The target is a bacterial DUF1318 domain-containing protein: MHYRAHVALALAVSVYAVPVNAQTQEEQALSLLRASSAQSAIITFCGKHYAIDGTTALRISQTARDVATKVLGQEQANAAFKDELARRYAEVKEVGEQQWCADQREALSEGEVRIFKD

The starting binder is a nanobody, numbered sequentially along its chain: EVQVVESGGGLVQPGGSLRLSCAASGFTSSFRLYYIGWYRQAPGNQHERVAIILFKGTTFYPDSVKGRFTISRDNAKNTGYLQMNSLKSEDTAVYYCAAEDYVRALIVYWGQGTQVTVSS

The two are predicted to dock like this:
Amino acid sequence: MHYRAHVALALAVSVYAVPVNAQTQEEQALSLLRASSAQSAIITFCGKHYAIDGTTALRISQTARDVATKVLGQEQANAAFKDELARRYAEVKEVGEQQWCADQREALSEGEVRIFKD
Amino acid sequence: EVQVVESGGGLVQPGGSLRLSCAASGFTSSFRLYYIGWYRQAPGNQHERVAIILFKGTTFYPDSVKGRFTISRDNAKNTGYLQMNSLKSEDTAVYYCAAEDYVRALIVYWGQGTQVTVSS
């Protein structure tokens, strides 16, 4: 099975510094859950700092979770999503909400998907 | 800057056990925010991830090591661990620790590796 949907998803993940890359479907699914969790956190924290397309962010997050669930199964996908979401909340607390949102906005500025409207 | 250093490799007989350590330093934010992964590479082969541990302790293992390898972390010591039990000759490889930063984009900090040799 060849899986490469979501080049357009925010925070698509590349594995760096490995001389030879072999990315399994499981690794790709985990990358999608990382992106999905980021979208959920953006919806939660960034609307008072930036204009957010919450509908698009939610759709991207839900699509990524659905794909990852087909690969990992519901139980593992839910556990990984919750784990990653907890990490995002901890990042916000450590970095600060305003700075964290600015970082996400910058990271997404090179993609096709417009979560941040400004 | 973030650095990781692997240790604990060596020569072991089939069926034996080893515990690898991944000492991390140079963080400007909390170590707990990094994913910790273990990879291995045998000569002529591609890198294979053998374990990853997430922020709240969720783990993933490929079938080749599931049930034999256990990843853990001690955030107070900025250290990750890989317990390898029931070792087989096929486990012979250089093992690498990776710390994965994910604040802006995925950045992977890689160690120099530690050799594990399983031989009679």

Every structure and binding outcome described here comes from computational prediction, and none has been measured.

Is V103S in the binder deleterious to binding? Yes, it is predicted to be. In CDR3, V103 rests against the target's E91, whereas serine only grazes the target's G111 and E112, with the binder docked differently. The lost packing may have helped hold the original arrangement. The starting binder remains the template, the best design so far, on which further swaps are made.

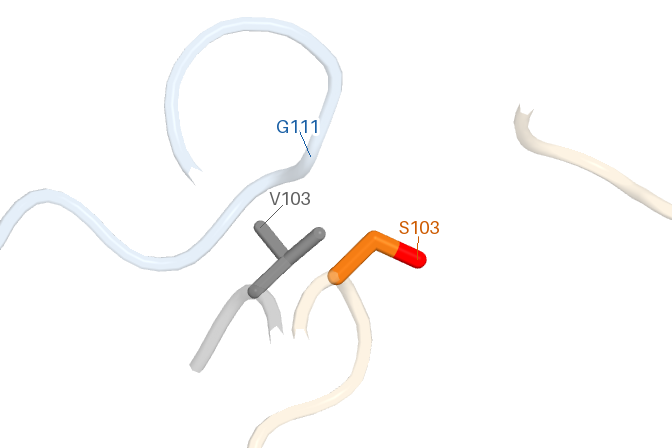
V103S near target G111, with the old side chain in gray, the new one in orange and the target in blue. In every panel, a dashed line is a polar contact in that particular model; the text counts only contacts that most of the models share.

Is S29N + L106V worth making? Probably not; binding is predicted to fall sharply. S29 in CDR1 brushes the target's E94, and L106 in CDR3 lies against the target's V15. After the swaps, the binder cannot be placed reliably. Valine may be too short for that hydrophobic contact, but the two effects cannot be separated.

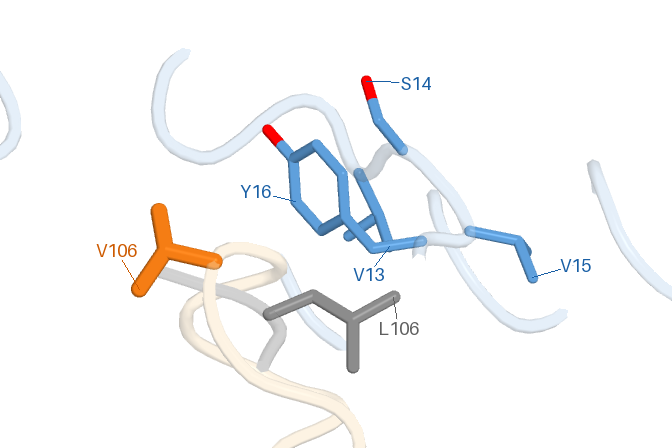
L106V overlaid beside target V13, S14, V15 and Y16.

If we introduce L33K + Y102F, does binding go down? Yes, predicted binding drops steeply. L33 in CDR1 sits against target A90, E91 and E94, while Y102 in CDR3 lies along target R34, R87 and R88. The variant has no dependable docking. Charging the leucine site, removing the tyrosine hydroxyl, or both could be responsible.

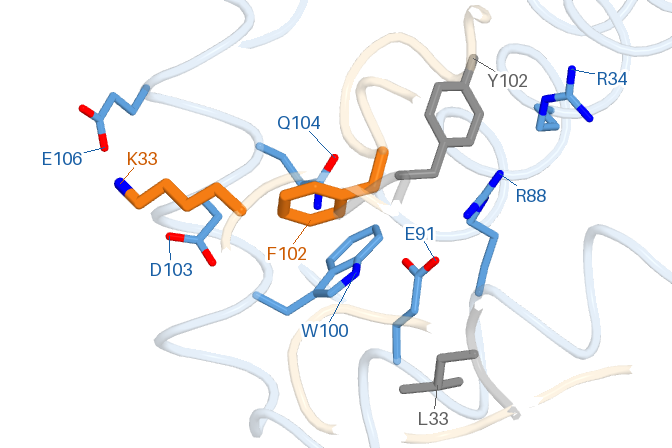
L33K + Y102F, with target residues including R34, R88 and E91.

Does F55Y harm binding? No, it is predicted to help. Either ring at this CDR2 position covers target A86, R87 and A90, while the backbone hydrogen-bonds to target D83. Elsewhere, binder Y39 gains contact with target V20. The added hydroxyl may suit the polar surroundings, though the unchanged local contacts do not explain the gain. This design becomes the template.

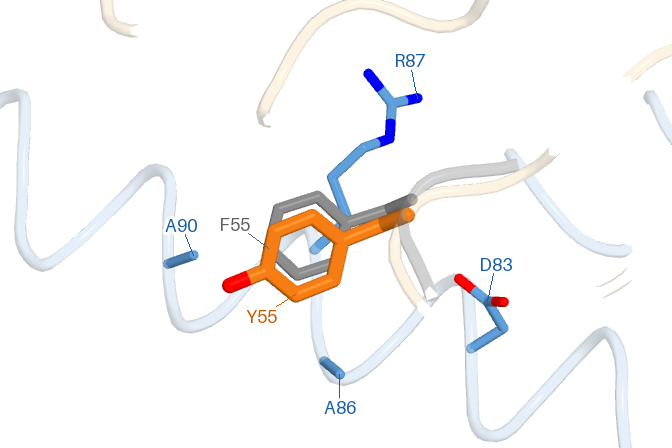
F55Y beside target D83, A86, R87 and A90.

Would K56H pay off? Probably not; weaker binding is expected. K56 in CDR2 lies along target D83 and A86 and bonds to D83 through its backbone. With histidine, the binder docks differently and this residue meets target V95. A flexible, positive lysine plausibly suits the acidic D83 better than a mostly neutral ring does.

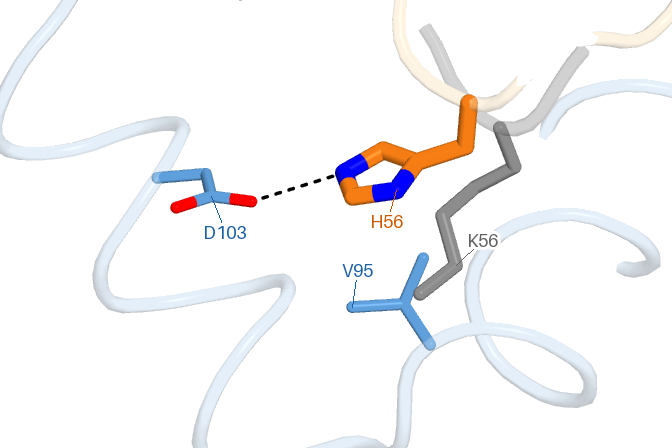
K56H with target V95 and D103, the two binders superimposed.

So if we try L33I, does binding fall? Yes, and the predicted loss is large. Binder L33 touches target A90 and E94 and makes a backbone hydrogen bond to target R87, but isoleucine leaves no credible complex. Both side chains are hydrophobic and equal in size, so shape probably matters: isoleucine branches closer to the backbone.

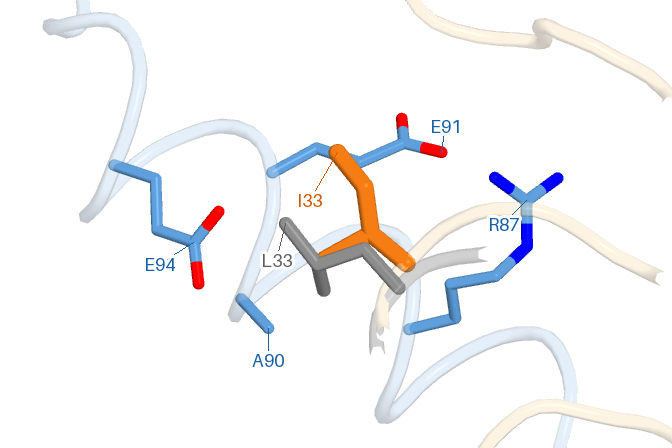
L33I among target R87, A90, E91 and E94.

Is L54N + R104P detrimental? Yes, severely so in the prediction. L54 in CDR2 leans on target A80 and D83, while R104 in CDR3 only skims target Q99 and D103. The variant finds no reliable placement. Asparagine may spoil the nonpolar contact with alanine, and proline may distort the loop, but neither is tested alone.

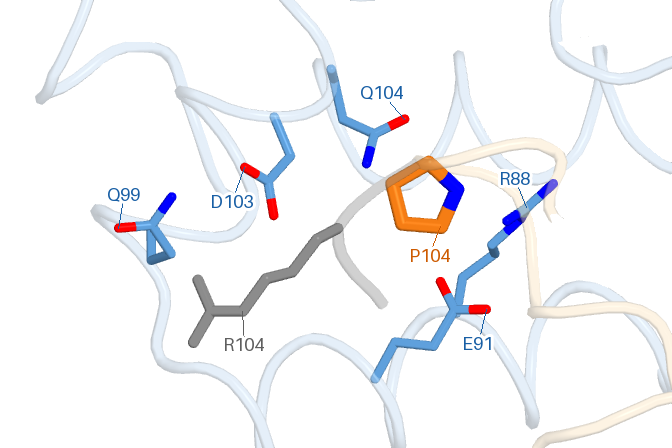
R104P overlaid near target R88, E91, Q99, D103 and Q104.

Is there anything to gain from V103I + V108I? Not for binding; little change is expected. In CDR3, V103 touches target V95 in the current template, whereas isoleucine meets target E91 and forms a backbone hydrogen bond with target Q104. Binder position 108 stays against target P19. Losses elsewhere, including the bond from binder L33 to target R87, may offset the new contacts. The template stays.

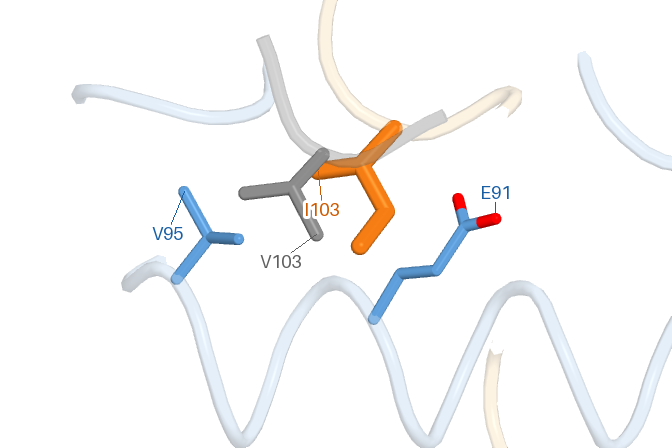
V103I beside target E91 and V95.

If we make S29R + V103S, does binding go down? No, predicted binding rises greatly. Where binder S29 hardly reached target E94, arginine forms salt bridges with target E91 and D103. Serine at 103 gives up target V95 for glancing contacts nearby. The binder shifts, and its Y102 gains backbone hydrogen bonds to target R87 and R88.

V103S alone was unfavorable on the starting binder, which suggests that its effect depends on context or that position 29 outweighs it. Both swaps enter the template.

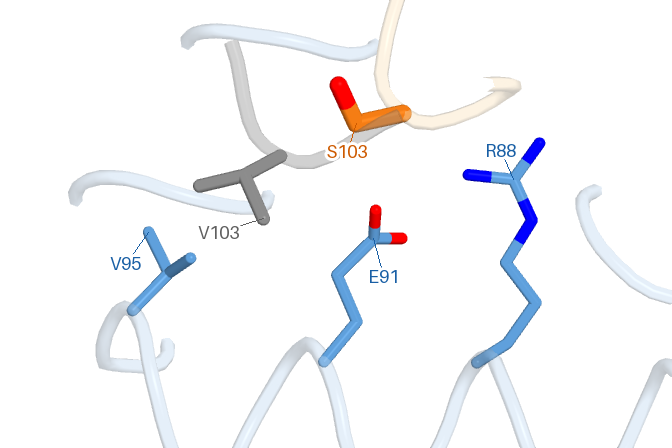
V103S near target R88, E91 and V95.

Is R29L deleterious? No, it is predicted to be neutral. The binder loses its salt bridges to target E91 and D103, and leucine makes only faint contact with target E91, E94 and V95. Those bridges therefore seem dispensable, however attractive they look, and are unlikely to explain the preceding gain by themselves. The template keeps R29.

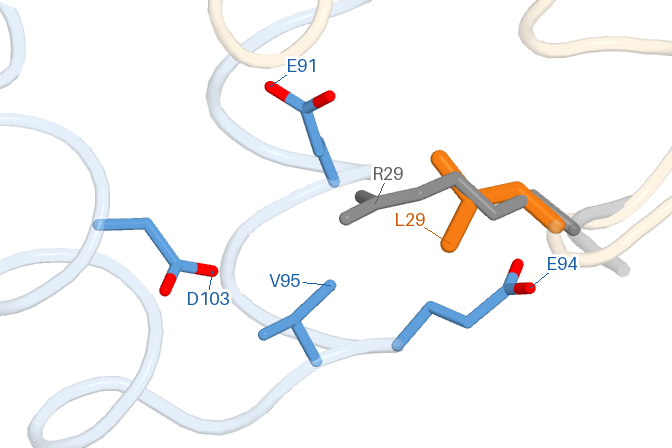
R29L with target E91, E94, V95 and D103.

Is S30N worth a try? Probably not; a large fall in binding is predicted. S30 in CDR1 hydrogen-bonds to target E94 through both backbone and side chain, while asparagine keeps only the backbone bond. Binder R29 also loses its bridge to target D103, and binder Y102 its bond to target R87. The short hydroxyl appears to meet the glutamate with a geometry that the longer amide cannot match.

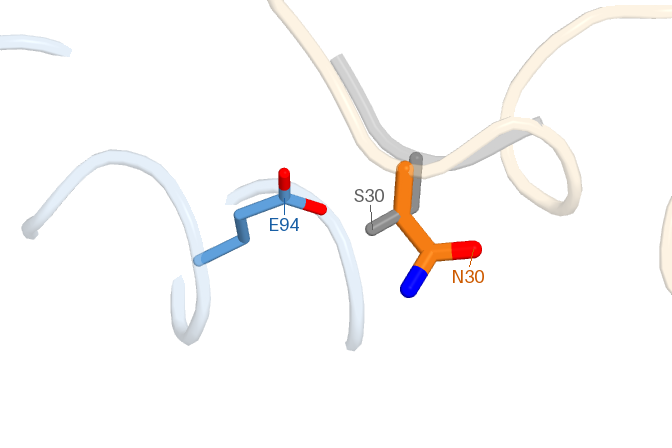
S30N next to target E94.

With F60V + S103T, does binding drop? Yes, it is predicted to. F60 in CDR2 spans target E26, L30, L72, Q76 and A80, of which valine retains only L30. Threonine at 103 gains hydrogen bonds to target E91 and Q104, while binder R29 loses its salt bridges. The lost packing may outweigh the new bonds, although either swap could contribute.

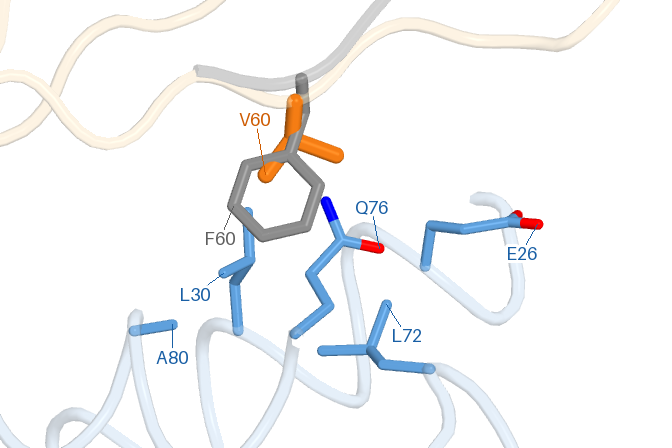
F60V facing target E26, L30, L72, Q76 and A80.

Does L33H + Y55W hurt binding? Yes, badly, according to the prediction. Binder L33 and Y55 both touch target A90 and its helical neighbors, and with the swaps no trustworthy complex emerges. A polar histidine and a bulkier tryptophan may fit this shared patch poorly. That agrees with the earlier sensitivity of position 33, without isolating it.

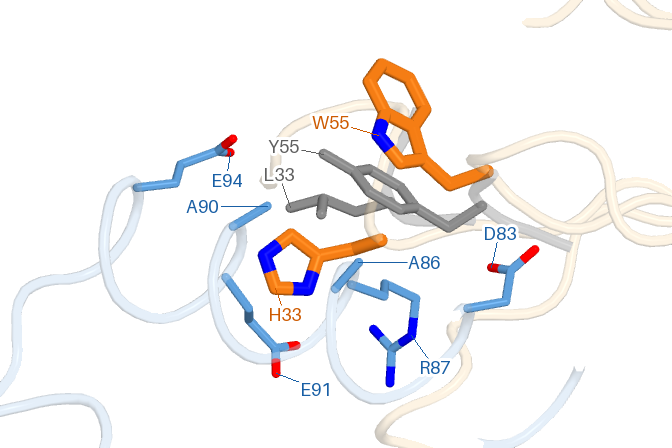
L33H + Y55W overlaid along target D83, A86, R87, A90, E91 and E94.

Would F60L + D101Y be worthwhile? Probably, yes; a gain in binding is predicted. Leucine at 60 covers less than phenylalanine but holds target L30 and Q76. In CDR3, D101 had no steady partner, whereas tyrosine hydrogen-bonds to target E91. The binder shifts, bringing its Y35 and I52 against target L30, while its R29 gives up its salt bridges.

Removing a negative charge near an acidic stretch may help, and leucine may preserve enough packing, but the credit belongs to the pair. Both swaps join the template.

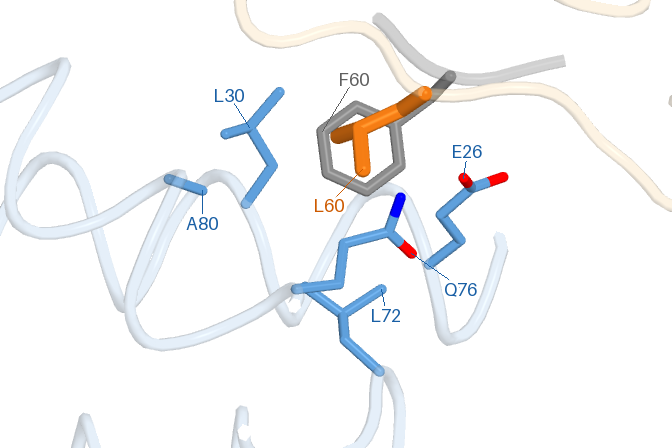
F60L facing target E26, L30, L72, Q76 and A80.

If we add Y55W + S103R, does binding weaken? Yes, predicted binding falls a long way. Binder Y55 covers target A86, R87 and A90, and binder S103 now hydrogen-bonds to target E91 and, through the backbone, R88. The variant cannot be docked with any certainty. Both swaps add bulk, so crowding is plausible. Tryptophan is again under suspicion, though it has not been tried alone.

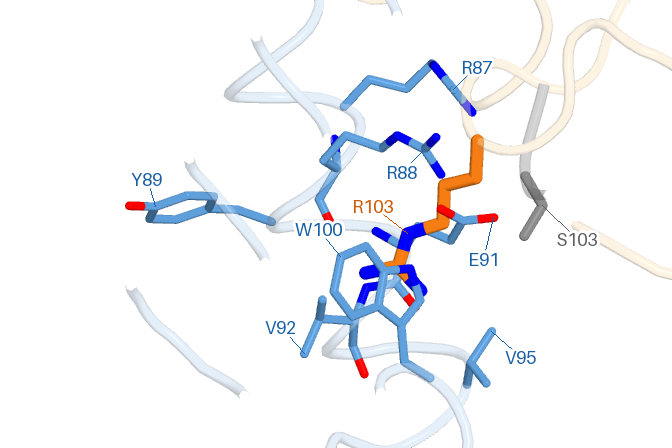
S103R overlaid among target residues including R87, R88, E91 and W100.

Is K56S harmful? No, binding is expected to hold steady. Serine loses contact with target A86 but still rests on target D83 and keeps the backbone bond to it. Lysine's charge thus appears unnecessary, and histidine's earlier trouble more likely reflects its shape or its effect on the loop. The template is unchanged.

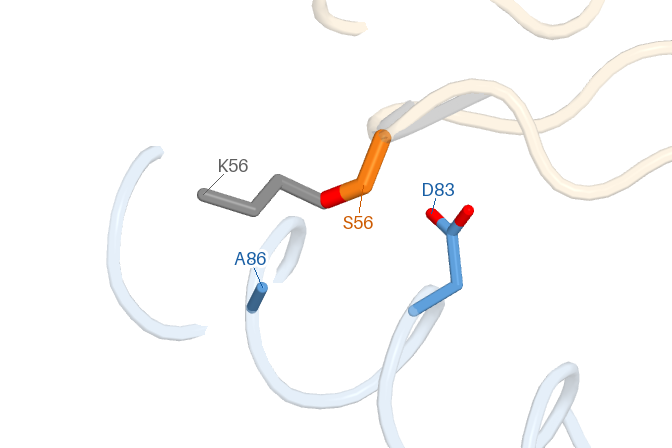
K56S beside target D83 and A86, the two binders superimposed.

The best design overall carries S29R + F55Y + F60L + D101Y + V103S and is predicted to bind far better than the starting nanobody: EVQVVESGGGLVQPGGSLRLSCAASGFTRSFRLYYIGWYRQAPGNQHERVAIILYKGTTLYPDSVKGRFTISRDNAKNTGYLQMNSLKSEDTAVYYCAAEYYSRALIVYWGQGTQVTVSS

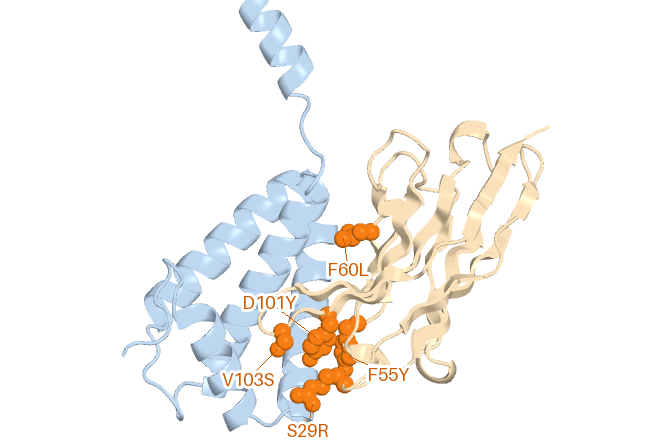
The whole final complex, with the target in pale blue, the binder in pale orange and the side chains that differ from the start as orange spheres.

What, then, does this target want from a binder? The predictions favor a close fit along its helical stretch from Q76 to V95. In the binder's CDR1, that means a small hydroxyl at 30 for target E94, and leucine at 33 against target A90 and E91. Position 29 accepts arginine or leucine. CDR2 grips target D83 through the backbone of residues 55 to 58, with tyrosine preferred over phenylalanine at 55 and either lysine or serine at 56. The binder's hydrophobic I52 and L60 cover target L30, and its L54 covers target A80.

The favored design also pairs binder Y35 with target E84 and binder E100 with target R34. Binder Y102 lies against target R34 and R88, while binder Y101 and S103 offer hydrogen bonds to target E91.

The predictions argue most directly against asparagine at binder position 30, isoleucine at 33 and histidine at 56. From paired swaps, they also caution against polar residues at 33 or 54, tryptophan at 55, valine at 60, arginine at 103 and proline at 104. Overall, they favor side-chain shape and well-placed hydrogen bonds over extra salt bridges.